# Mutating a minibinder against a DUF234 domain-containing protein

Our target was a DUF234 domain-containing protein from Saprospirales.

Target sequence: MENVPFGKKKRGSTYRLIDEFSVFYHRFIQPNRKYTPGIWQHLAESQSYKIWAGYAFETLCHKHIHAVKQVLGISAVYTEINSLNVPNSSVQEGFQIDLLIDRKDKAINICEIKFHSGPFLINKGYYEKLIALRQQFIDFTHTRKQVFLTFITNYGIVPNSYSKEIVDAEIDLEQLMEAVV

Starting binder: QKSIHEEALKLMEFAIKIMEEHFGGKLSEKLKEKIKKFRKAAKSGDLEETFGYLAVVFFLFMIEERRKEKQ

Structure prediction before any mutation:
């Protein structure tokens, strides 16, 4: 279930997934109709696969929000599920939140959804962007709720001083898929 | 959108055959269950459910393939 972001026309995540699947199909599936060893590794290196998989992973999280809540341990908590896209304006720099879990237990999970070929690295530059993102969200919403920065990734987060400081919760694809099935 | 939907169905069936071959002709019960849900959604013409279960099938295959490689 997807909420319509500020200033954006309604377009469901299904249309993005369909569009990206069509590109993926015509570039990689249609030409490679025979199974060969290593075909999935070859596919994983292509740009069209990465684009499709990114949208598919984001769609998975939204469609199966009950699985996300289960892994977070909040299945029984009342929530409103959104995405947030604040465009650039003359008075403020825009920002985006992939998945917003607004909880009735006085907390909010702002979730970043990342699909990468390996564990996701938070370097200094990205850490600084995450600090700014959290503050932009608080300033925009004026929330008094506790804001948890949550990562949903396919292969986890590289442990380092930045991730240990900024990441309040993380979910990987294996945990998510266990809860979906 | 219907022609893309029909092409996606043909391709997913082809991809399922490739998945079966990769696993030596046997898919896990979990993967079989999700493929059935994909096929049911596809027959009903529900685009959202069809492409939603396409993603589920694919990601479940990825996890099971990685688990098999660890053995």
């Amino acid at each position: 279930m997807e909420n319509v972001p500020f200033g954006k026309k309604k377009r469901g995540s299904t249309y993005r997934l369909i569009d990206e699947f069509s590109v993926f199909y015509h570039r990689f599936i249609q030409p490679n109709r025979k199974y060969t060893p290593g075909i999935w590794q070859h596919l994983a290196e292509s740009q069209s696969y990465k684009i499709w998989a990114g949208y598919a992973f984001e769609t998975l999280c939204h469609k199966h929000i009950h699985a996300v809540k289960q892994v977070l341990g909040i299945s029984a908590v009342y929530t409103e599920i959104n995405s947030l896209n604040v465009p650039n304006s003359s008075v403020q720099e825009g920002f985006q939140i992939d998945l917003l879990i607004d909880r009735k237990d006085k907390a909010i999970n702002i979730c970043e959804i990342k699909f990468h070929s390996g564990p996701f690295l938070i370097n200094k530059g990205y850490y600084e962007k995450l600090i700014a993102l959290r503050q932009q969200f608080i300033d925009f919403t004026h929330t008094r709720k506790q804001v948890f920065l949550t990562f949903i990734t396919n292969y986890g987060i590289v442990p380092n001083s930045y991730s240990k400081e900024i990441v309040d919760a993380e979910i990987d694809l294996e945990q998510l898929m266990e809860a979906v099935v | 959108q219907k022609s893309i939907h029909e092409e996606a169905l043909k391709l997913m069936e082809f991809a399922i055959k490739i998945m079966e071959e990769h696993f030596g002709g046997k898919l896990s019960e979990k993967l079989k269950e999700k493929i059935k849900k994909f096929r049911k959604a596809a027959k009903s013409g529900d685009l959202e459910e069809t492409f939603g279960y396409l993603a589920v099938v694919f990601f479940l295959f990825m996890i099971e393939e990685r688990r098999k490689e660890k053995q």

All structures and binding outcomes here were predicted by computer, and experiments might tell a different story.

## 1. E21F

We began in the binder's first helix with E21F, which was expected to give a weaker binder. The glutamate had no consistent partner, whereas the phenylalanine lay against target Y35. But the binder's H22 lost its own contact with Y35, so the ring may simply have displaced a neighbour. The starting sequence remained the working design.

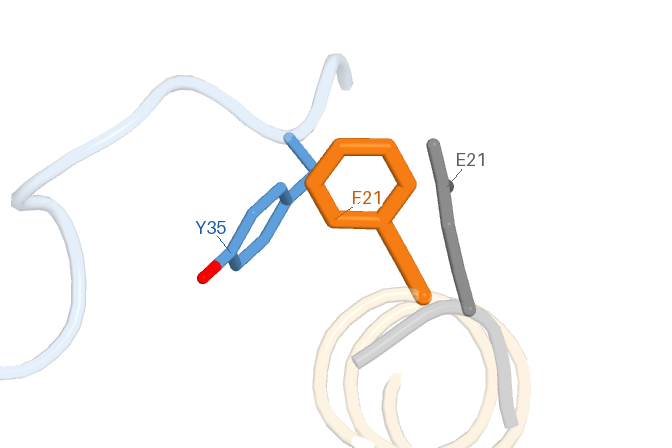
E21F beside target Y35, with the old side chain in gray, the new one in orange and the target in blue. In every panel, a dashed line is a polar contact in that particular model; the discussion ignores those that don't recur across predictions.

## 2. E65H

In the third helix, E65H left predicted binding about the same. The glutamate had made no lasting contact, and the histidine only grazed target W40, probably too lightly to matter. We kept E65.

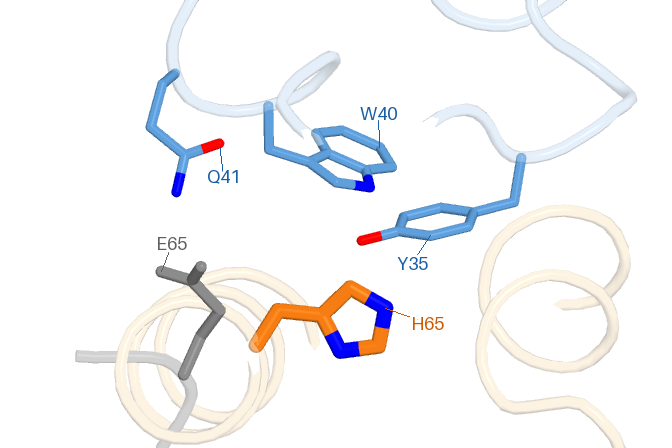
E65H with target Y35, W40 and Q41.

## 3. L11E

A stronger binder was expected from L11E, in the first helix. Leucine had rested on target Y25. Glutamate preserved that contact and added hydrogen bonds to target S22 and H26, which suggests this patch rewards a polar tip that leucine cannot offer. The variant became the working design.

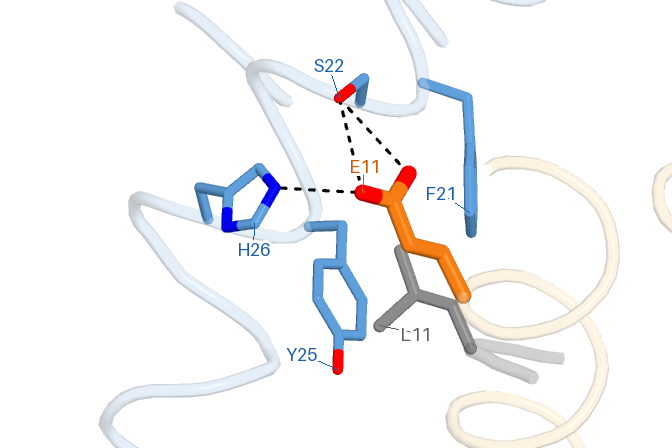
L11E with target F21, S22, Y25 and H26, the old binder superimposed on the new pose.

## 4. F61M

With F61M, in the third helix, the expected strength hardly moved. The ring had packed against target W40, which methionine merely brushed. Elsewhere, the binder's E11 traded its hydrogen bonds for a salt bridge to target R33, and its H5 and A8 gained packing, so the changes may have balanced. F61 stayed.

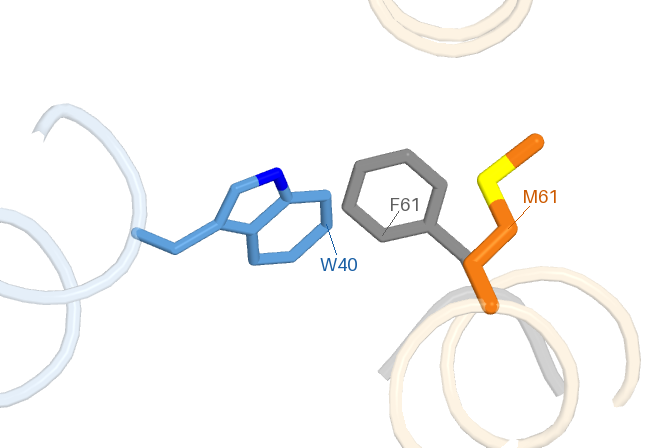
F61M beside target W40.

## 5. E21R and F59R

The variant combining E21R and F59R was expected to be a far weaker binder, and it could not be placed reliably on the target. The binder's E21 had lacked a steady partner, but its F59, in the third helix, had nestled among target A56, F57, L60, F115, L173 and M177. Burying a charge there is the likely problem, although the mutations were not separated. We discarded both.

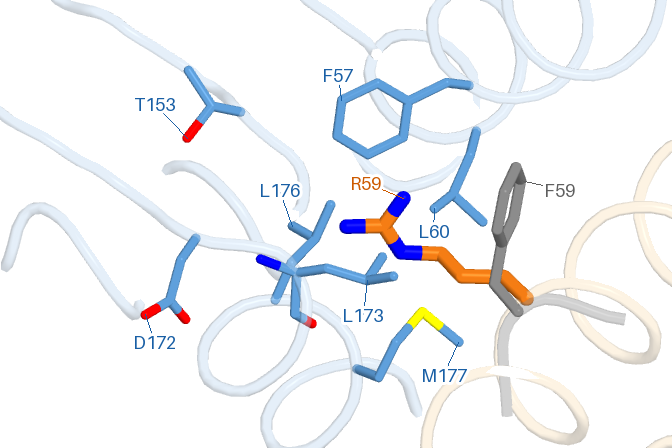
F59R among target F57, L60, L173 and M177, the variant superimposed on the earlier design's pose.

## 6. A55I

A55I, also in the third helix, made for a stronger expected binder. Alanine had scarcely reached target A56, while isoleucine packed against A56, T59 and L60. The larger, branched side chain presumably filled spare room beside the site holding the binder's F59. We carried it forward.

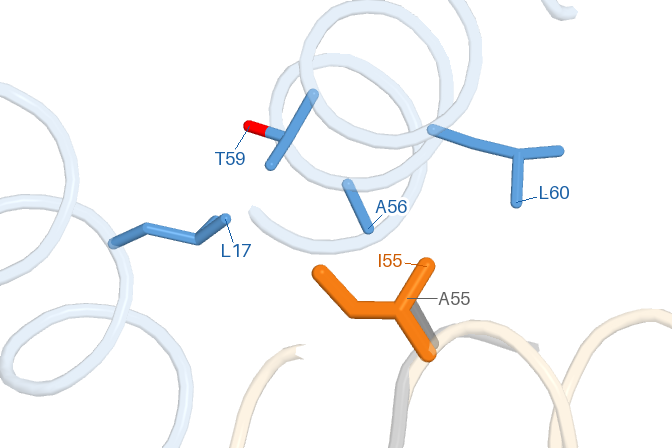
A55I with target L17, A56, T59 and L60.

## 7. I18F

Back in the first helix, I18F was expected to bind more strongly. Isoleucine had only skimmed target I29, N32 and R33; phenylalanine settled against them and reached I39. The binder's H22 also gained a hydrogen bond to the backbone of target T36. A better fit to this surface plausibly helped, and F18 joined the working design.

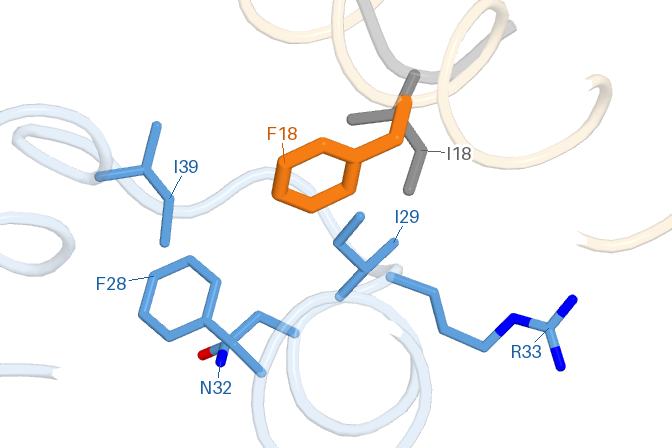
I18F with target F28, I29, N32, R33 and I39.

## 8. E21N

E21N made little difference to predicted binding. The glutamate now lay just within reach of target R33 and Y35, and asparagine made only a glancing contact with Y35. This peripheral position seemed to tolerate a small polar residue better than a bulky ring. We retained E21.

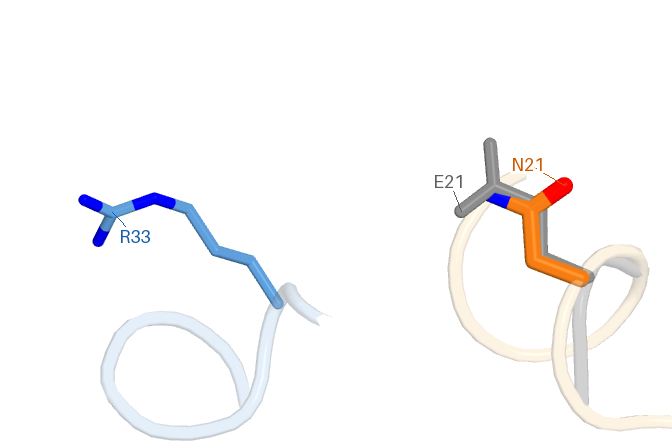
E21N near target R33.

## 9. A15F

For A15F, in the first helix, the expectation was a binder of similar strength. Alanine already touched target F21, and phenylalanine extended to F24 and I29. The binder's nearby F18 lost contact with target N32, perhaps offsetting the extra packing. Alanine remained.

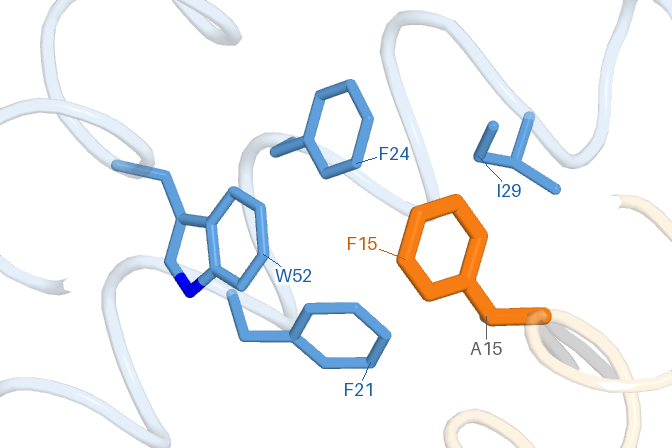
A15F with target F21, F24, I29 and W52.

## 10. L47Y

Predicted binding was essentially unchanged by L47Y, in the third helix. Leucine had packed on target Y15 and I18, and tyrosine held only I18. Its hydroxyl found no hydrogen bond partner, so it apparently had little to add. We stayed with leucine.

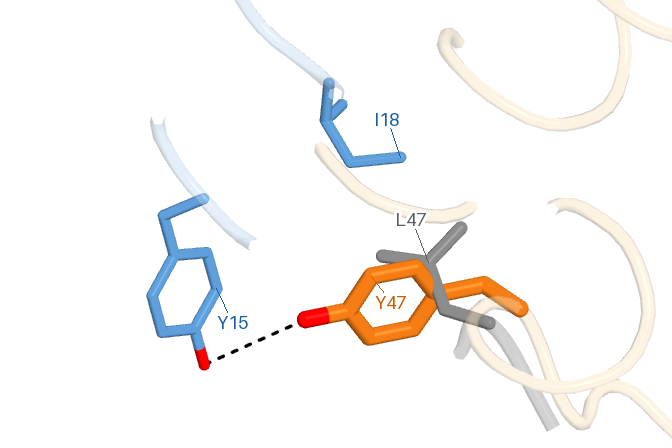
L47Y with target Y15 and I18.

## 11. F51L and M62L

Together, the third-helix mutations F51L and M62L were expected to produce a stronger binder. Position 51 went from touching target L17, I18 and F21 to L17 alone, and position 62 from target F115, Y155 and L173 to F115 alone. The binder's E48 gained a salt bridge to target K9.

The reduced packing does not explain the gain, though the leucines may have let the helix sit more comfortably. Neither can take individual credit, and both entered the working design.

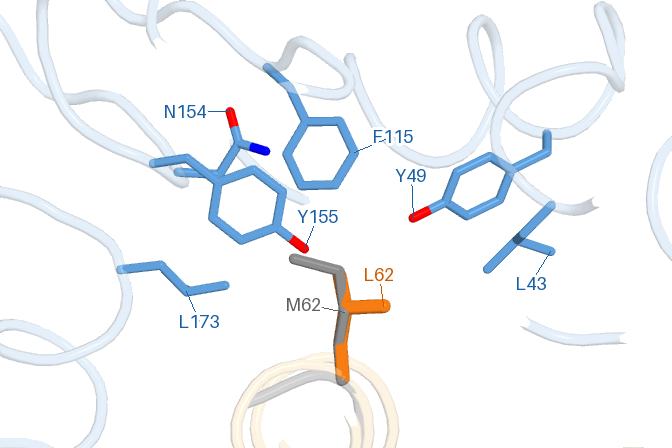
M62L with target L43, Y49, F115, Y155 and L173.

## 12. A15F

On this updated background, A15F was again expected to bind about as well as the working design. Where alanine met only target F21, the ring also reached F24, I29 and W52. Meanwhile, the binder's K30 lost its hydrogen bonds to the backbone of target M177 and V180, a possible counterweight. We kept A15.

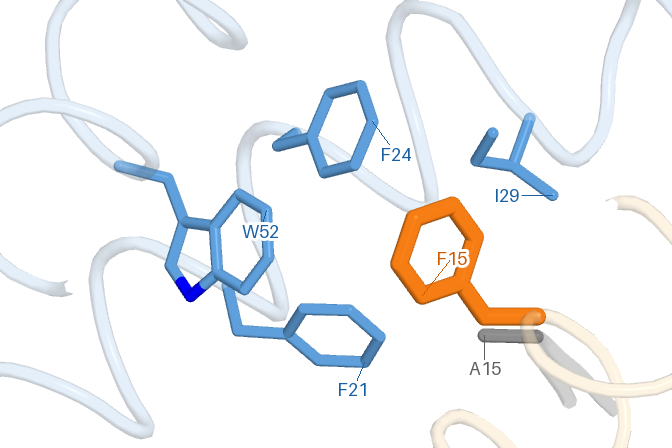
A15F with target F21, F24, I29 and W52.

## 13. L54F

L54F, in the third helix, brought no clear change in expected strength. Phenylalanine kept leucine's contact with target F21 and added W52, but the binder's F61 came away from target W40. The larger ring may have just redistributed the packing, and L54 stayed.

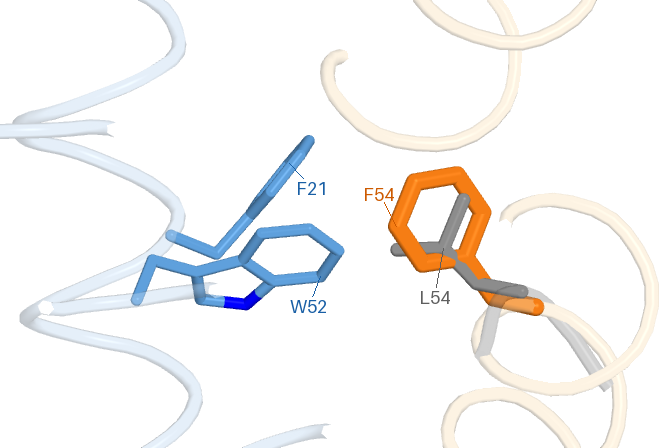
L54F with target F21 and W52.

## 14. F61E and L62F

A weaker binder was expected when F61E was paired with L62F. Glutamate still lay against target W40, but put a charge where a ring had been. Position 62 left target F115 for Y155 and L173, and the binder's K30 lost its backbone hydrogen bonds to the target. Either the charge or the added bulk could have been responsible. Neither mutation was kept.

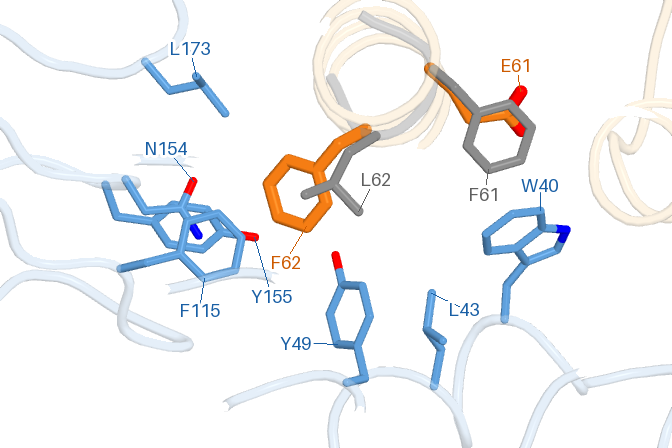
L62F and F61E with target W40, Y49, F115, Y155 and L173.

## 15. F18L

F18L was expected to be a comparable binder. Phenylalanine had covered target I29, N32, R33, I39 and W40, whereas leucine packed on Y35 and W40. So a ring seemed unnecessary here, provided the side chain found real packing, as the original isoleucine had not. The working design retained F18.

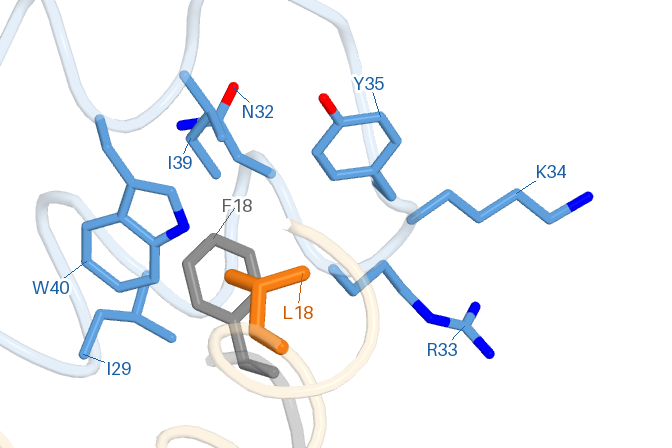
F18L with target I29, N32, R33, Y35, I39 and W40.

## 16. H5W

Near the start of the first helix, H5W left the binding prediction roughly level. Histidine had grazed target Y15, and tryptophan rested on target I18. The binder's E48 lost its salt bridge to target K9, which may have cancelled any benefit. H5 remained.

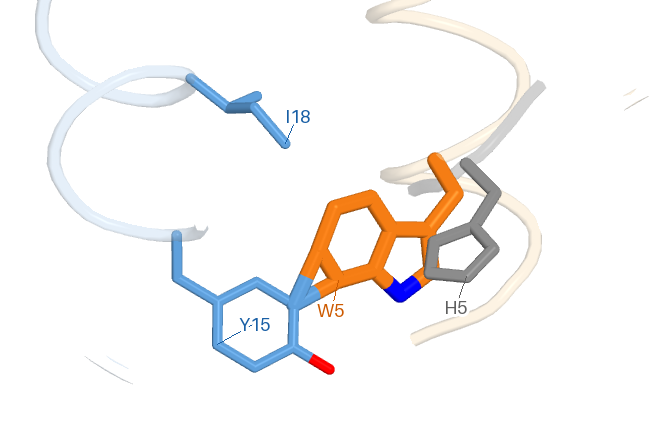
H5W with target Y15 and I18.

## 17. I63V

Shortening a third-helix side chain with I63V gave a binder of much the same expected strength. Valine, like isoleucine, packed against target L173, E174 and M177, suggesting that the extra carbon was dispensable. We left I63 in place.

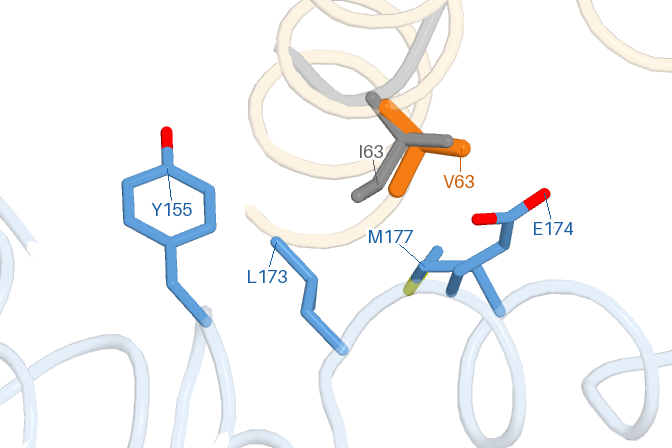
I63V with target Y155, L173, E174 and M177.

## 18. E11Q

E11Q was expected to bind about equally well. Glutamine reproduced glutamate's hydrogen bonds to target S22 and H26 and its packing on S22 and Y25. The earlier gain over leucine therefore probably reflected polar character more than negative charge. We kept E11.

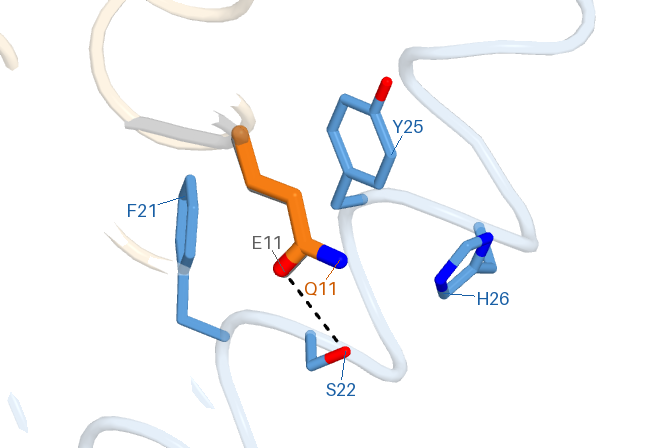
E11Q with target F21, S22, Y25 and H26.

## What this target wants from a binder

The best design came from variant 11 and carried L11E, I18F, F51L, A55I and M62L. It was expected to be a far stronger binder than the starting sequence, with a confidently modelled interface.

Final binder: QKSIHEEALKEMEFAIKFMEEHFGGKLSEKLKEKIKKFRKAAKSGDLEETLGYLIVVFFLFLIEERRKEKQ

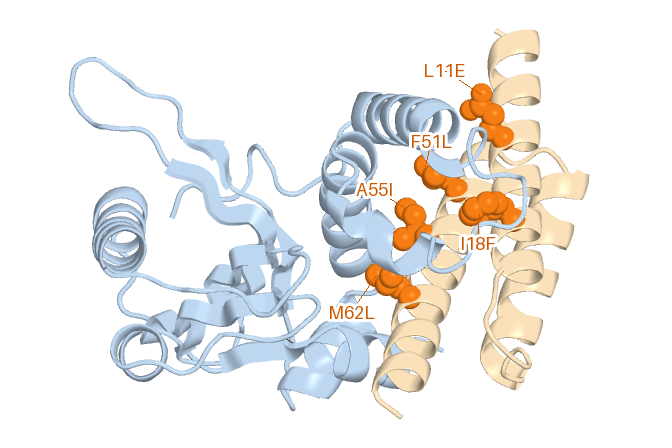
The final complex, with the target in pale blue, the binder in pale orange and the mutated side chains as orange spheres.

The predictions favor a hydrophobic face on the binder's third helix. Its F59 sat among target F57, L60, F115, L173 and M177, flanked by isoleucine at 55 and isoleucine or valine at 63. Leucines at 51 and 62 were favored as a pair. Around this core, the binder's E48 formed salt bridges with target K9 and K63, and its R67 with target E174 and E178, though neither position was varied.

On the first helix, the predictions favor glutamate or glutamine at 11, facing target S22 and H26, and phenylalanine or leucine at 18, near target W40.

They argue against phenylalanine at binder position 21 and, less certainly because these came in paired mutations, against charge at 59 or 61 and a ring at 62. Larger aromatics at 5, 15, 47 and 54 offered no predicted advantage, so touching more of the target was not enough by itself.